# A minibinder for a bacterial PAS domain-containing protein

Target, a bacterial PAS domain-containing protein: MAATFEKLMNGADGGLALLQVLAENSFDSVLITDASVAGKIIFANKSFKKLTGHDTSEIIGKTPRILQGPGTDSKVIARLSDALKSGGRFEGKAINYKKDGTPFIMYWRVLPIRVGKKITAWVAIQREGSVI

Starting binder: SEIMERFLETVEKGLAFLKSLMERDGPRSPDKINRAVYLLIELTIGIINGDPTEEDIRALQDFLREN

A model of the two together, with the target as the first chain:
Amino acid sequence: MAATFEKLMNGADGGLALLQVLAENSFDSVLITDASVAGKIIFANKSFKKLTGHDTSEIIGKTPRILQGPGTDSKVIARLSDALKSGGRFEGKAINYKKDGTPFIMYWRVLPIRVGKKITAWVAIQREGSVI
Amino acid sequence: SEIMERFLETVEKGLAFLKSLMERDGPRSPDKINRAVYLLIELTIGIINGDPTEEDIRALQDFLREN
């Protein structure tokens, strides 16, 4: 078991497959984007729809900026941008907006996925935080 | 390497725990399931990247010890 598991995890495809299975079973929203400048969404779990109201089919190829709006703190978004440029982790909270326009506080973390030293994707793990 | 072996062993234990929890307590322990999944996601990303953190290992190990 340990040797077979190690072989699976050492392959890049094996680790990504495990990540996808874990994300599908998460009660937190999980979003994965490509590493392009735009950060296009390539995966969203079921909890993303519960959190935001967006169906997966309508958001693939769009960017997470669709969740931002007038109340979104630009300083938090700037800090996220800095983390993306550095290839580092991010954790923060800011007002975001559901599909129907309802504001909510989003708490999220962003982590890079690498093949070698090259970032090939980003993972966002998101949940609704308390407003008051 | 010894560090990677620790990470893989910890992930394996976490997956076994998650499976047991989902089979035994699924509807009664959604917060535990979600916490386990979250910790496993972070550790799995570290393994994929080749740079898992001691914080990620410790967090999952502590969770397993406490639950």

All structures and binding effects here are computed, not measured, and may be mistaken.

## The central helix and its flanks

In the starting design, the first baseline, binder Asp56 on the third helix forms a salt bridge with target Arg89. What does glutamine in place of Asp56 do?

Prediction: The modelled interaction gets stronger, and this design becomes the baseline. Gln56 makes no lasting contact, while binder Glu42 shifts its salt bridge from target Arg109 to Arg89. Removing a competing acid may free Arg89 for a better-placed partner.

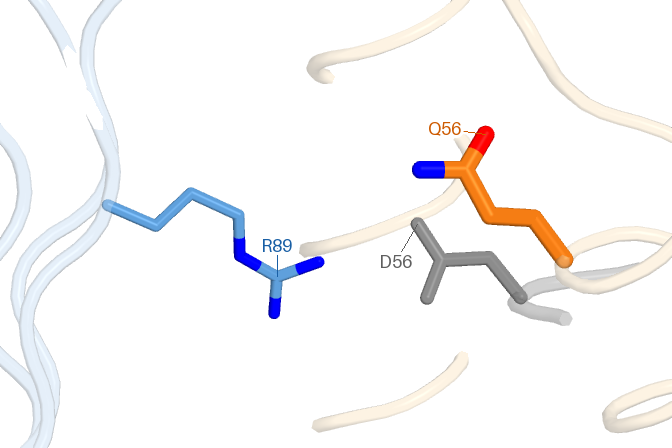
Glutamine in place of Asp56, with the old side chain gray, the new one orange and target Arg89 blue. In every panel, a dashed line is a polar contact in that particular model; the text counts only contacts that most of the models share.

Binder Ile41, on the central helix, rests against target Leu19 and Leu22. How does glutamine in its place fare?

Prediction: The design scores far below the baseline. Gln41 keeps Leu22 and hydrogen-bonds to target Arg109 but loses Leu19, and binder Asn34 loses its hydrogen bonds to target Ser26 and Asp28. A polar amide probably suits this leucine patch poorly.

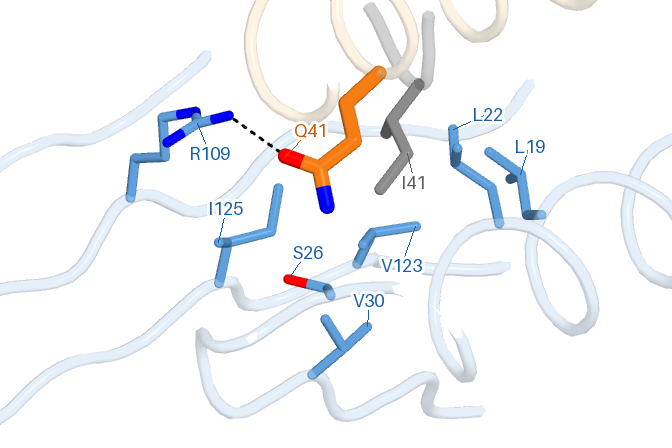
Glutamine in place of Ile41, near target Leu19, Leu22 and Arg109.

Binder Gly26, on the first helix, just brushes target Phe27. What follows from isoleucine in its place?

Prediction: The modelled interface deteriorates. Ile26 finds no steady partner, and binder Thr44 loses contact with target Met9 and Leu19. A branched side chain may restrict a backbone shape that glycine allows.

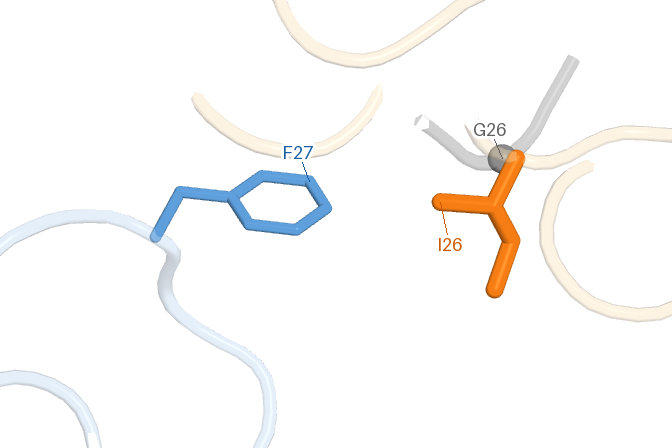
Isoleucine in place of Gly26, with target Phe27.

Binder Glu42, on the central helix, now pairs with target Arg89. What happens with glycine in place of Glu42?

Prediction: This design is expected to be a weaker binder. Gly42 has no stable contact with the target. The lost salt bridge and glycine's low helix propensity could both contribute.

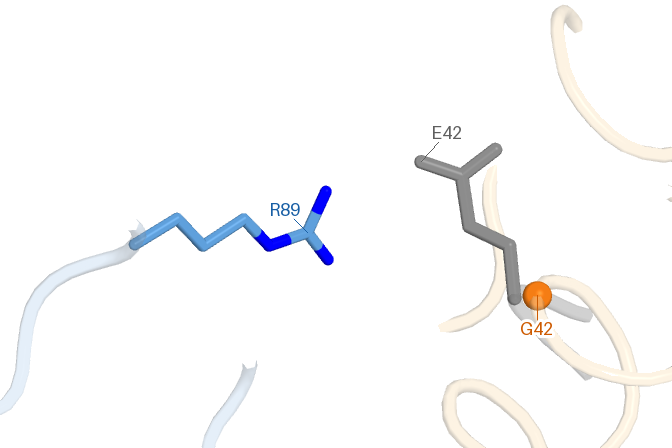
Glycine in place of Glu42, with target Arg89.

## The target's loops and N-terminal helix

On the binder's central helix, Asn34 hydrogen-bonds to target Ser26, Asp28 and the backbone of Phe27 and Asp28, while Asn49 bonds to the backbone of target Pro112 and Arg114. What comes of leucine in place of Asn34 with tyrosine in place of Asn49?

Prediction: The pair is predicted to destabilize the complex greatly. The binder cannot be placed reliably, so its new contacts are unknown. Losing amides that bond to target loops is a plausible cause, but the two effects cannot be separated.

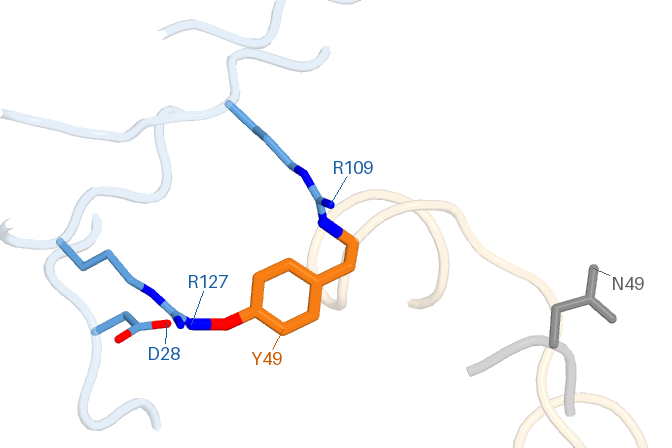
Tyrosine in place of Asn49, with the old binder overlaid on the new pose and target Asp28, Arg109 and Arg127 shown.

Binder Glu12, on the first helix, lies against target Phe5. How does tryptophan in place of Glu12 compare?

Prediction: It scores below the baseline. Trp12 touches target Met1 as well as Phe5, but binder Glu5 now sits near target Glu6, and binder Ile33 leaves target Phe27. The bulky ring may nudge the binder into a poorer fit with some charge repulsion.

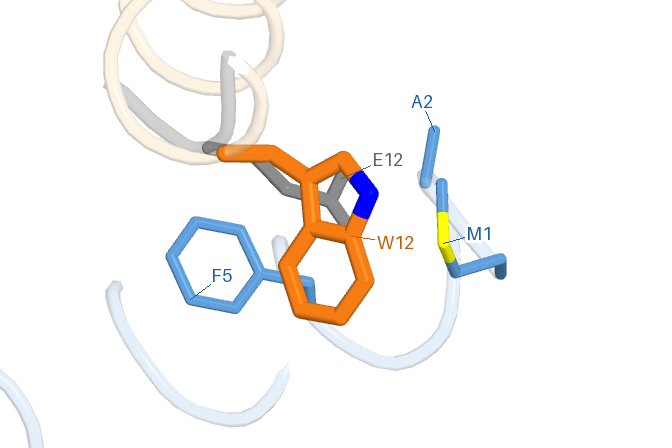
Tryptophan in place of Glu12, with target Met1, Ala2 and Phe5.

Along the binder's central helix, Val37 meets target Leu22, Asn25 and Ser26, and Ile48 meets target Gly15 and Leu19. What about leucine in place of Val37 plus tryptophan in place of Ile48?

Prediction: The modelled interaction gets much weaker, and no dependable binding arrangement emerges. Both edits add bulk at apparently snug sites, so either could cause crowding.

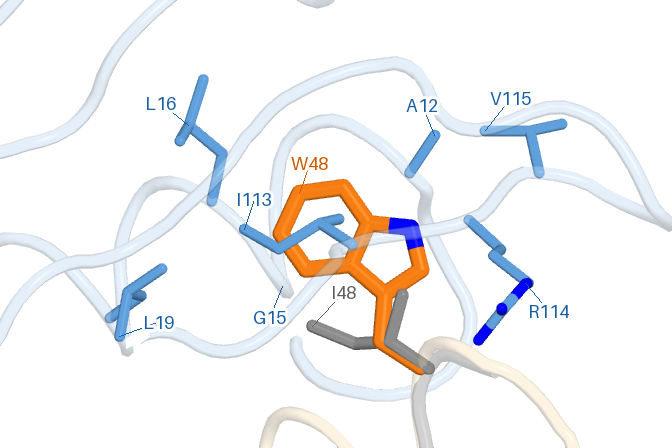
Tryptophan in place of Ile48, near target Gly15, Leu19 and Ile113.

Does arginine in place of binder Glu12, the neighbor of target Phe5, make a difference?

Prediction: The design scores about level with the baseline, which is retained. Arg12 holds no steady contact, suggesting that neither the negative charge here nor the touch on Phe5 is essential.

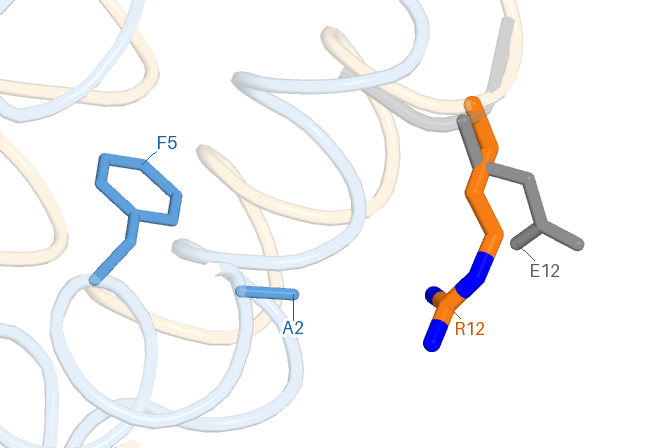
Arginine in place of Glu12, with target Ala2 and Phe5.

Binder Asn34 bonds to the target's Ser26–Asp28 loop. One turn along, binder Tyr38 hydrogen-bonds to target Arg89 and leans on Arg109 and Ile125. How do phenylalanine in place of Asn34 and tryptophan in place of Tyr38 fare together?

Prediction: The modelled interface deteriorates sharply, leaving the binder's position uncertain. The larger rings probably cannot reproduce the original hydrogen bonds, though each edit's share is unknown.

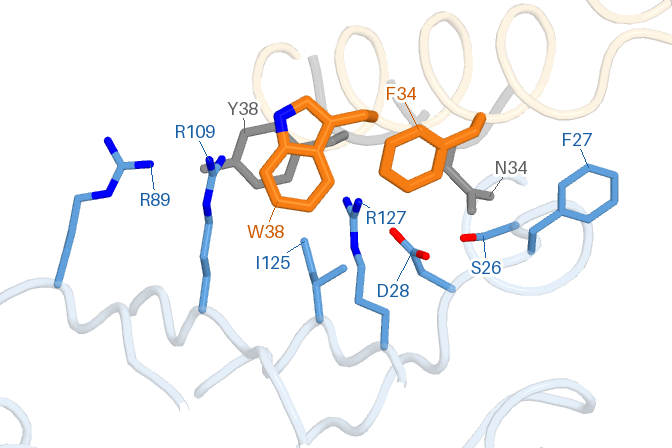
Phenylalanine in place of Asn34 and tryptophan in place of Tyr38, with target Phe27, Asp28, Arg89 and Arg109.

Binder Glu12 touches target Phe5, and binder Val37 sits against target Leu22, Asn25 and Ser26. What results from aspartate in place of Glu12 with arginine in place of Val37?

Prediction: A far weaker binder is expected, with no trustworthy picture of its contacts. Burying a long, charged arginine in valine's space seems costly, but the aspartate may also contribute.

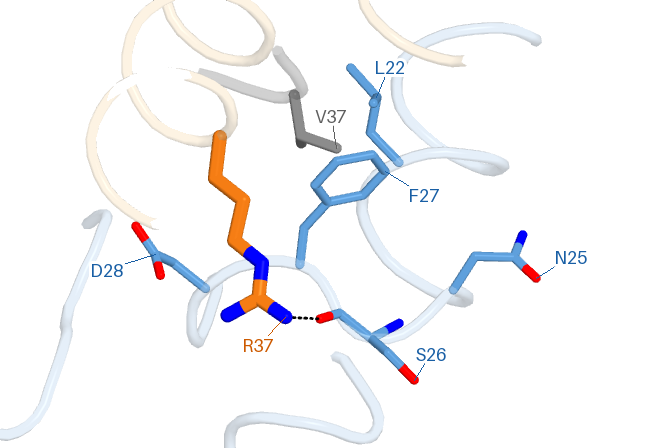
Arginine in place of Val37, near target Leu22, Asn25 and Ser26.

What does methionine in place of binder Asn34, the partner of the target's Ser26–Asp28 loop, do as a single edit?

Prediction: The design falls far below the baseline and has no well-defined placement on the target. Methionine is flexible but lacks asparagine's amide, which both donates and accepts hydrogen bonds. This isolates position 34 and suggests that those bonds anchor the binder.

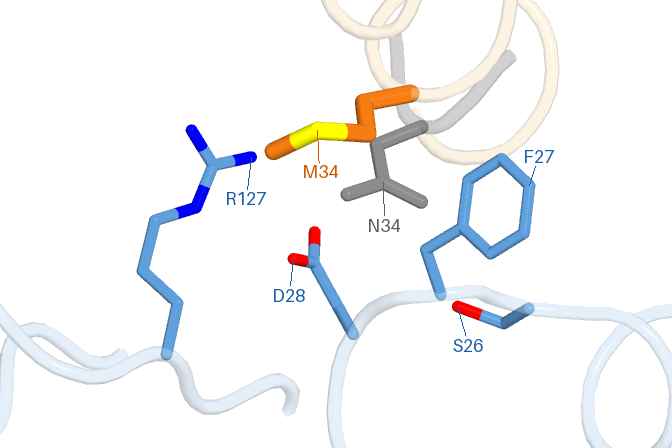
Methionine in place of Asn34, with target Ser26, Phe27 and Asp28.

Binder Pro30, early in the central helix, rests on target Phe27, in the loop held by binder Asn34. What is the effect of tyrosine in place of Pro30 with lysine in place of Asn34?

Prediction: These edits are predicted to destabilize the complex severely, and the binding geometry is unresolved. Lysine, although polar, probably cannot replace the short amide. The tyrosine's own effect is unknown.

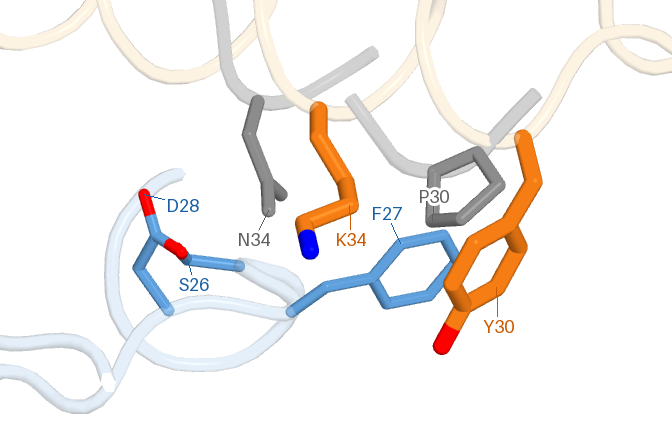
Tyrosine in place of Pro30 and lysine in place of Asn34, with target Ser26, Phe27 and Asp28.

## Packing along and between the binder's helices

Binder Leu18, on the first helix, only grazes target Leu22. How does alanine in its place compare?

Prediction: The modelled interaction gets weaker. Ala18 has no persistent target contact, binder Val37 loses target Asn25, and binder Thr44 loses target Met9. The leucine may help support the central helix.

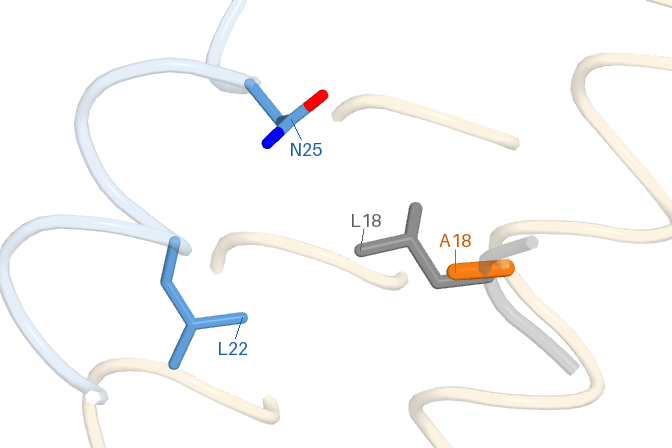
Alanine in place of binder Leu18, with target Leu22 and Asn25.

Binder Glu42 reaches target Arg89 from the middle of the central helix. What does proline in place of Glu42 do?

Prediction: The modelled interface deteriorates greatly. Pro42 only skims target Arg109 and Leu111, the salt bridge is gone, and binder Asn34 loses some of its loop hydrogen bonds. Proline probably distorts the helix, which would explain why it costs more than glycine.

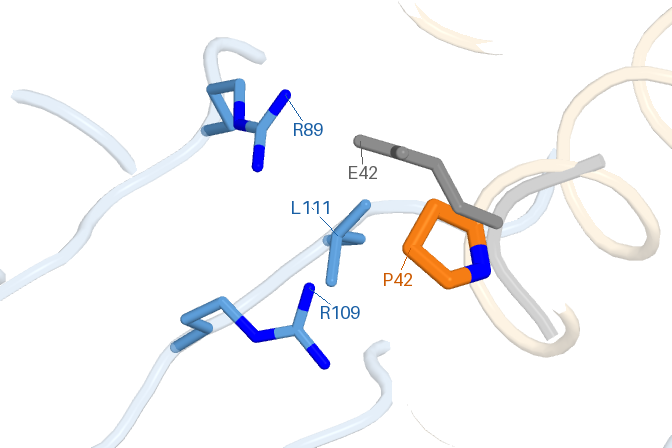
Proline in place of Glu42, with target Arg89, Arg109 and Leu111.

Binder Leu15, on the first helix, nestles against target Phe5, Leu18 and Leu22. What happens with phenylalanine in its place?

Prediction: Modelled binding is essentially unchanged, and the baseline stays. Phe15 keeps target Leu18 and Leu22 and trades Phe5 for Val21, apparently an even exchange of hydrophobic contacts.

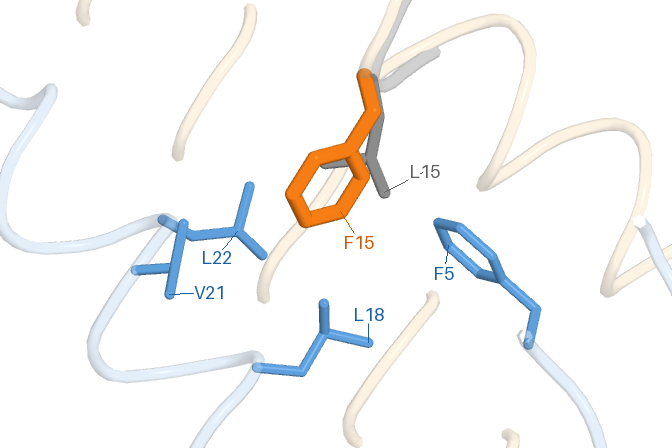
Phenylalanine in place of Leu15, with target Phe5, Leu18, Val21 and Leu22.

Binder Leu8, also on the first helix, contacts target Met9. How does lysine in place of Leu8 fare?

Prediction: The edit is predicted to stabilize the complex and joins the baseline. Lys8 lies against target Phe5 instead. Its hydrocarbon stem may cover the ring while its charged tip stays in water.

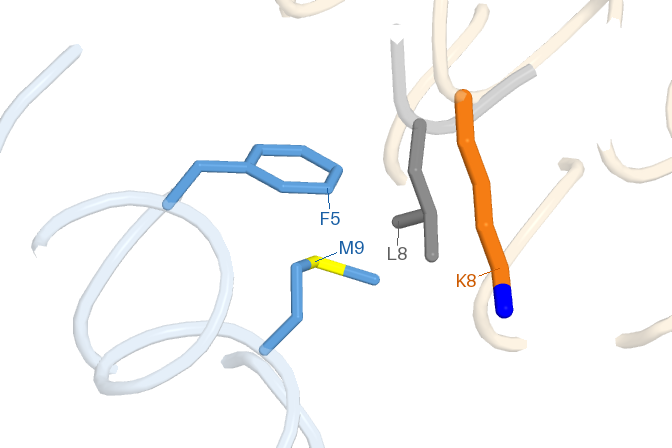
Lysine in place of Leu8, with target Phe5 and Met9.

Neither Phe7 on the binder's first helix nor Leu64 on its third makes steady contact with the target. What follows from alanine in place of Phe7 with isoleucine in place of Leu64?

Prediction: The design scores above the baseline, and both edits are kept. Neither new residue engages the target, and binder Ile41 loses target Ile125, so the contacts do not explain the gain. Neither edit can be credited alone.

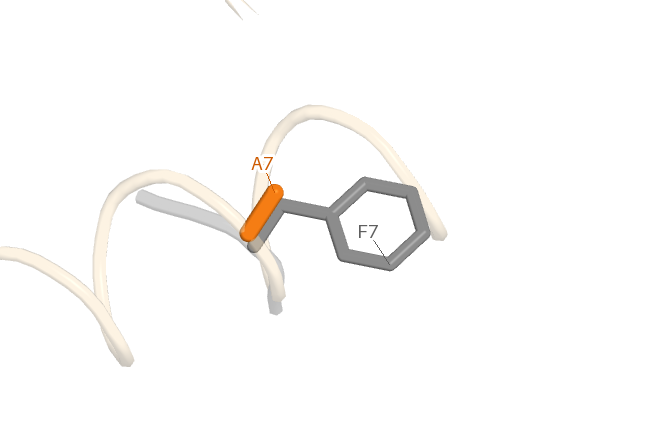
Alanine in place of Phe7, with no target residue near enough to show.

Binder Ile33, on the central helix, presses against target Phe27. What is the effect of alanine in place of Ile33?

Prediction: This design is expected to be a much weaker binder. Ala33 scarcely reaches Phe27, and binder Lys8, Leu15 and Leu18 lose target Phe5, Leu22 and Asn25, respectively. Isoleucine's bulk probably both covers the ring and helps seat the binder.

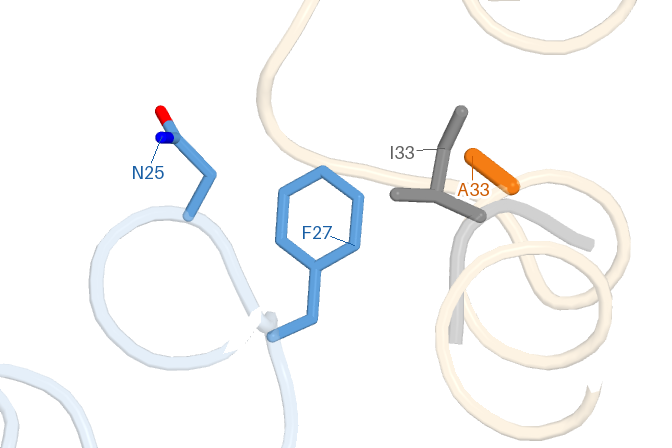
Alanine in place of Ile33, with target Asn25 and Phe27.

## The whole interface

The best design overall scores far above the start. It carries alanine in place of Phe7, lysine in place of Leu8, glutamine in place of Asp56 and isoleucine in place of Leu64.

Final binder: SEIMERAKETVEKGLAFLKSLMERDGPRSPDKINRAVYLLIELTIGIINGDPTEEQIRALQDFIREN

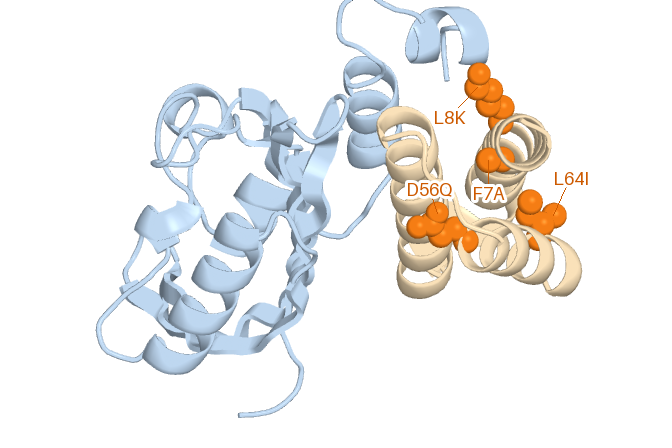
The final complex, with the target pale blue, the binder pale orange and side chains that differ from the start as orange spheres.

The predictions favor an intact central helix combining hydrophobic packing with well-placed polar groups. On the binder, they favor asparagine at 34 for the target's Ser26–Asp28 loop, a substantial hydrophobic side chain at 33 for target Phe27, and a nonpolar one at 41 for target Leu19 and Leu22. Target Arg89 appears best served by binder Glu42, with a neutral residue at 56. Binder Val37, Tyr38, Ile48 and Asn49 also line the interface, though the case for keeping them rests on paired edits.

The binder's first helix is more tolerant: lysine is favored over leucine at 8, and arginine at 12 or phenylalanine at 15 makes little predicted difference. The predictions argue against replacing binder Asn34, shrinking its Leu18 or Ile33, making position 41 polar, putting glycine or proline at 42, and introducing tryptophan at 12 or isoleucine at 26.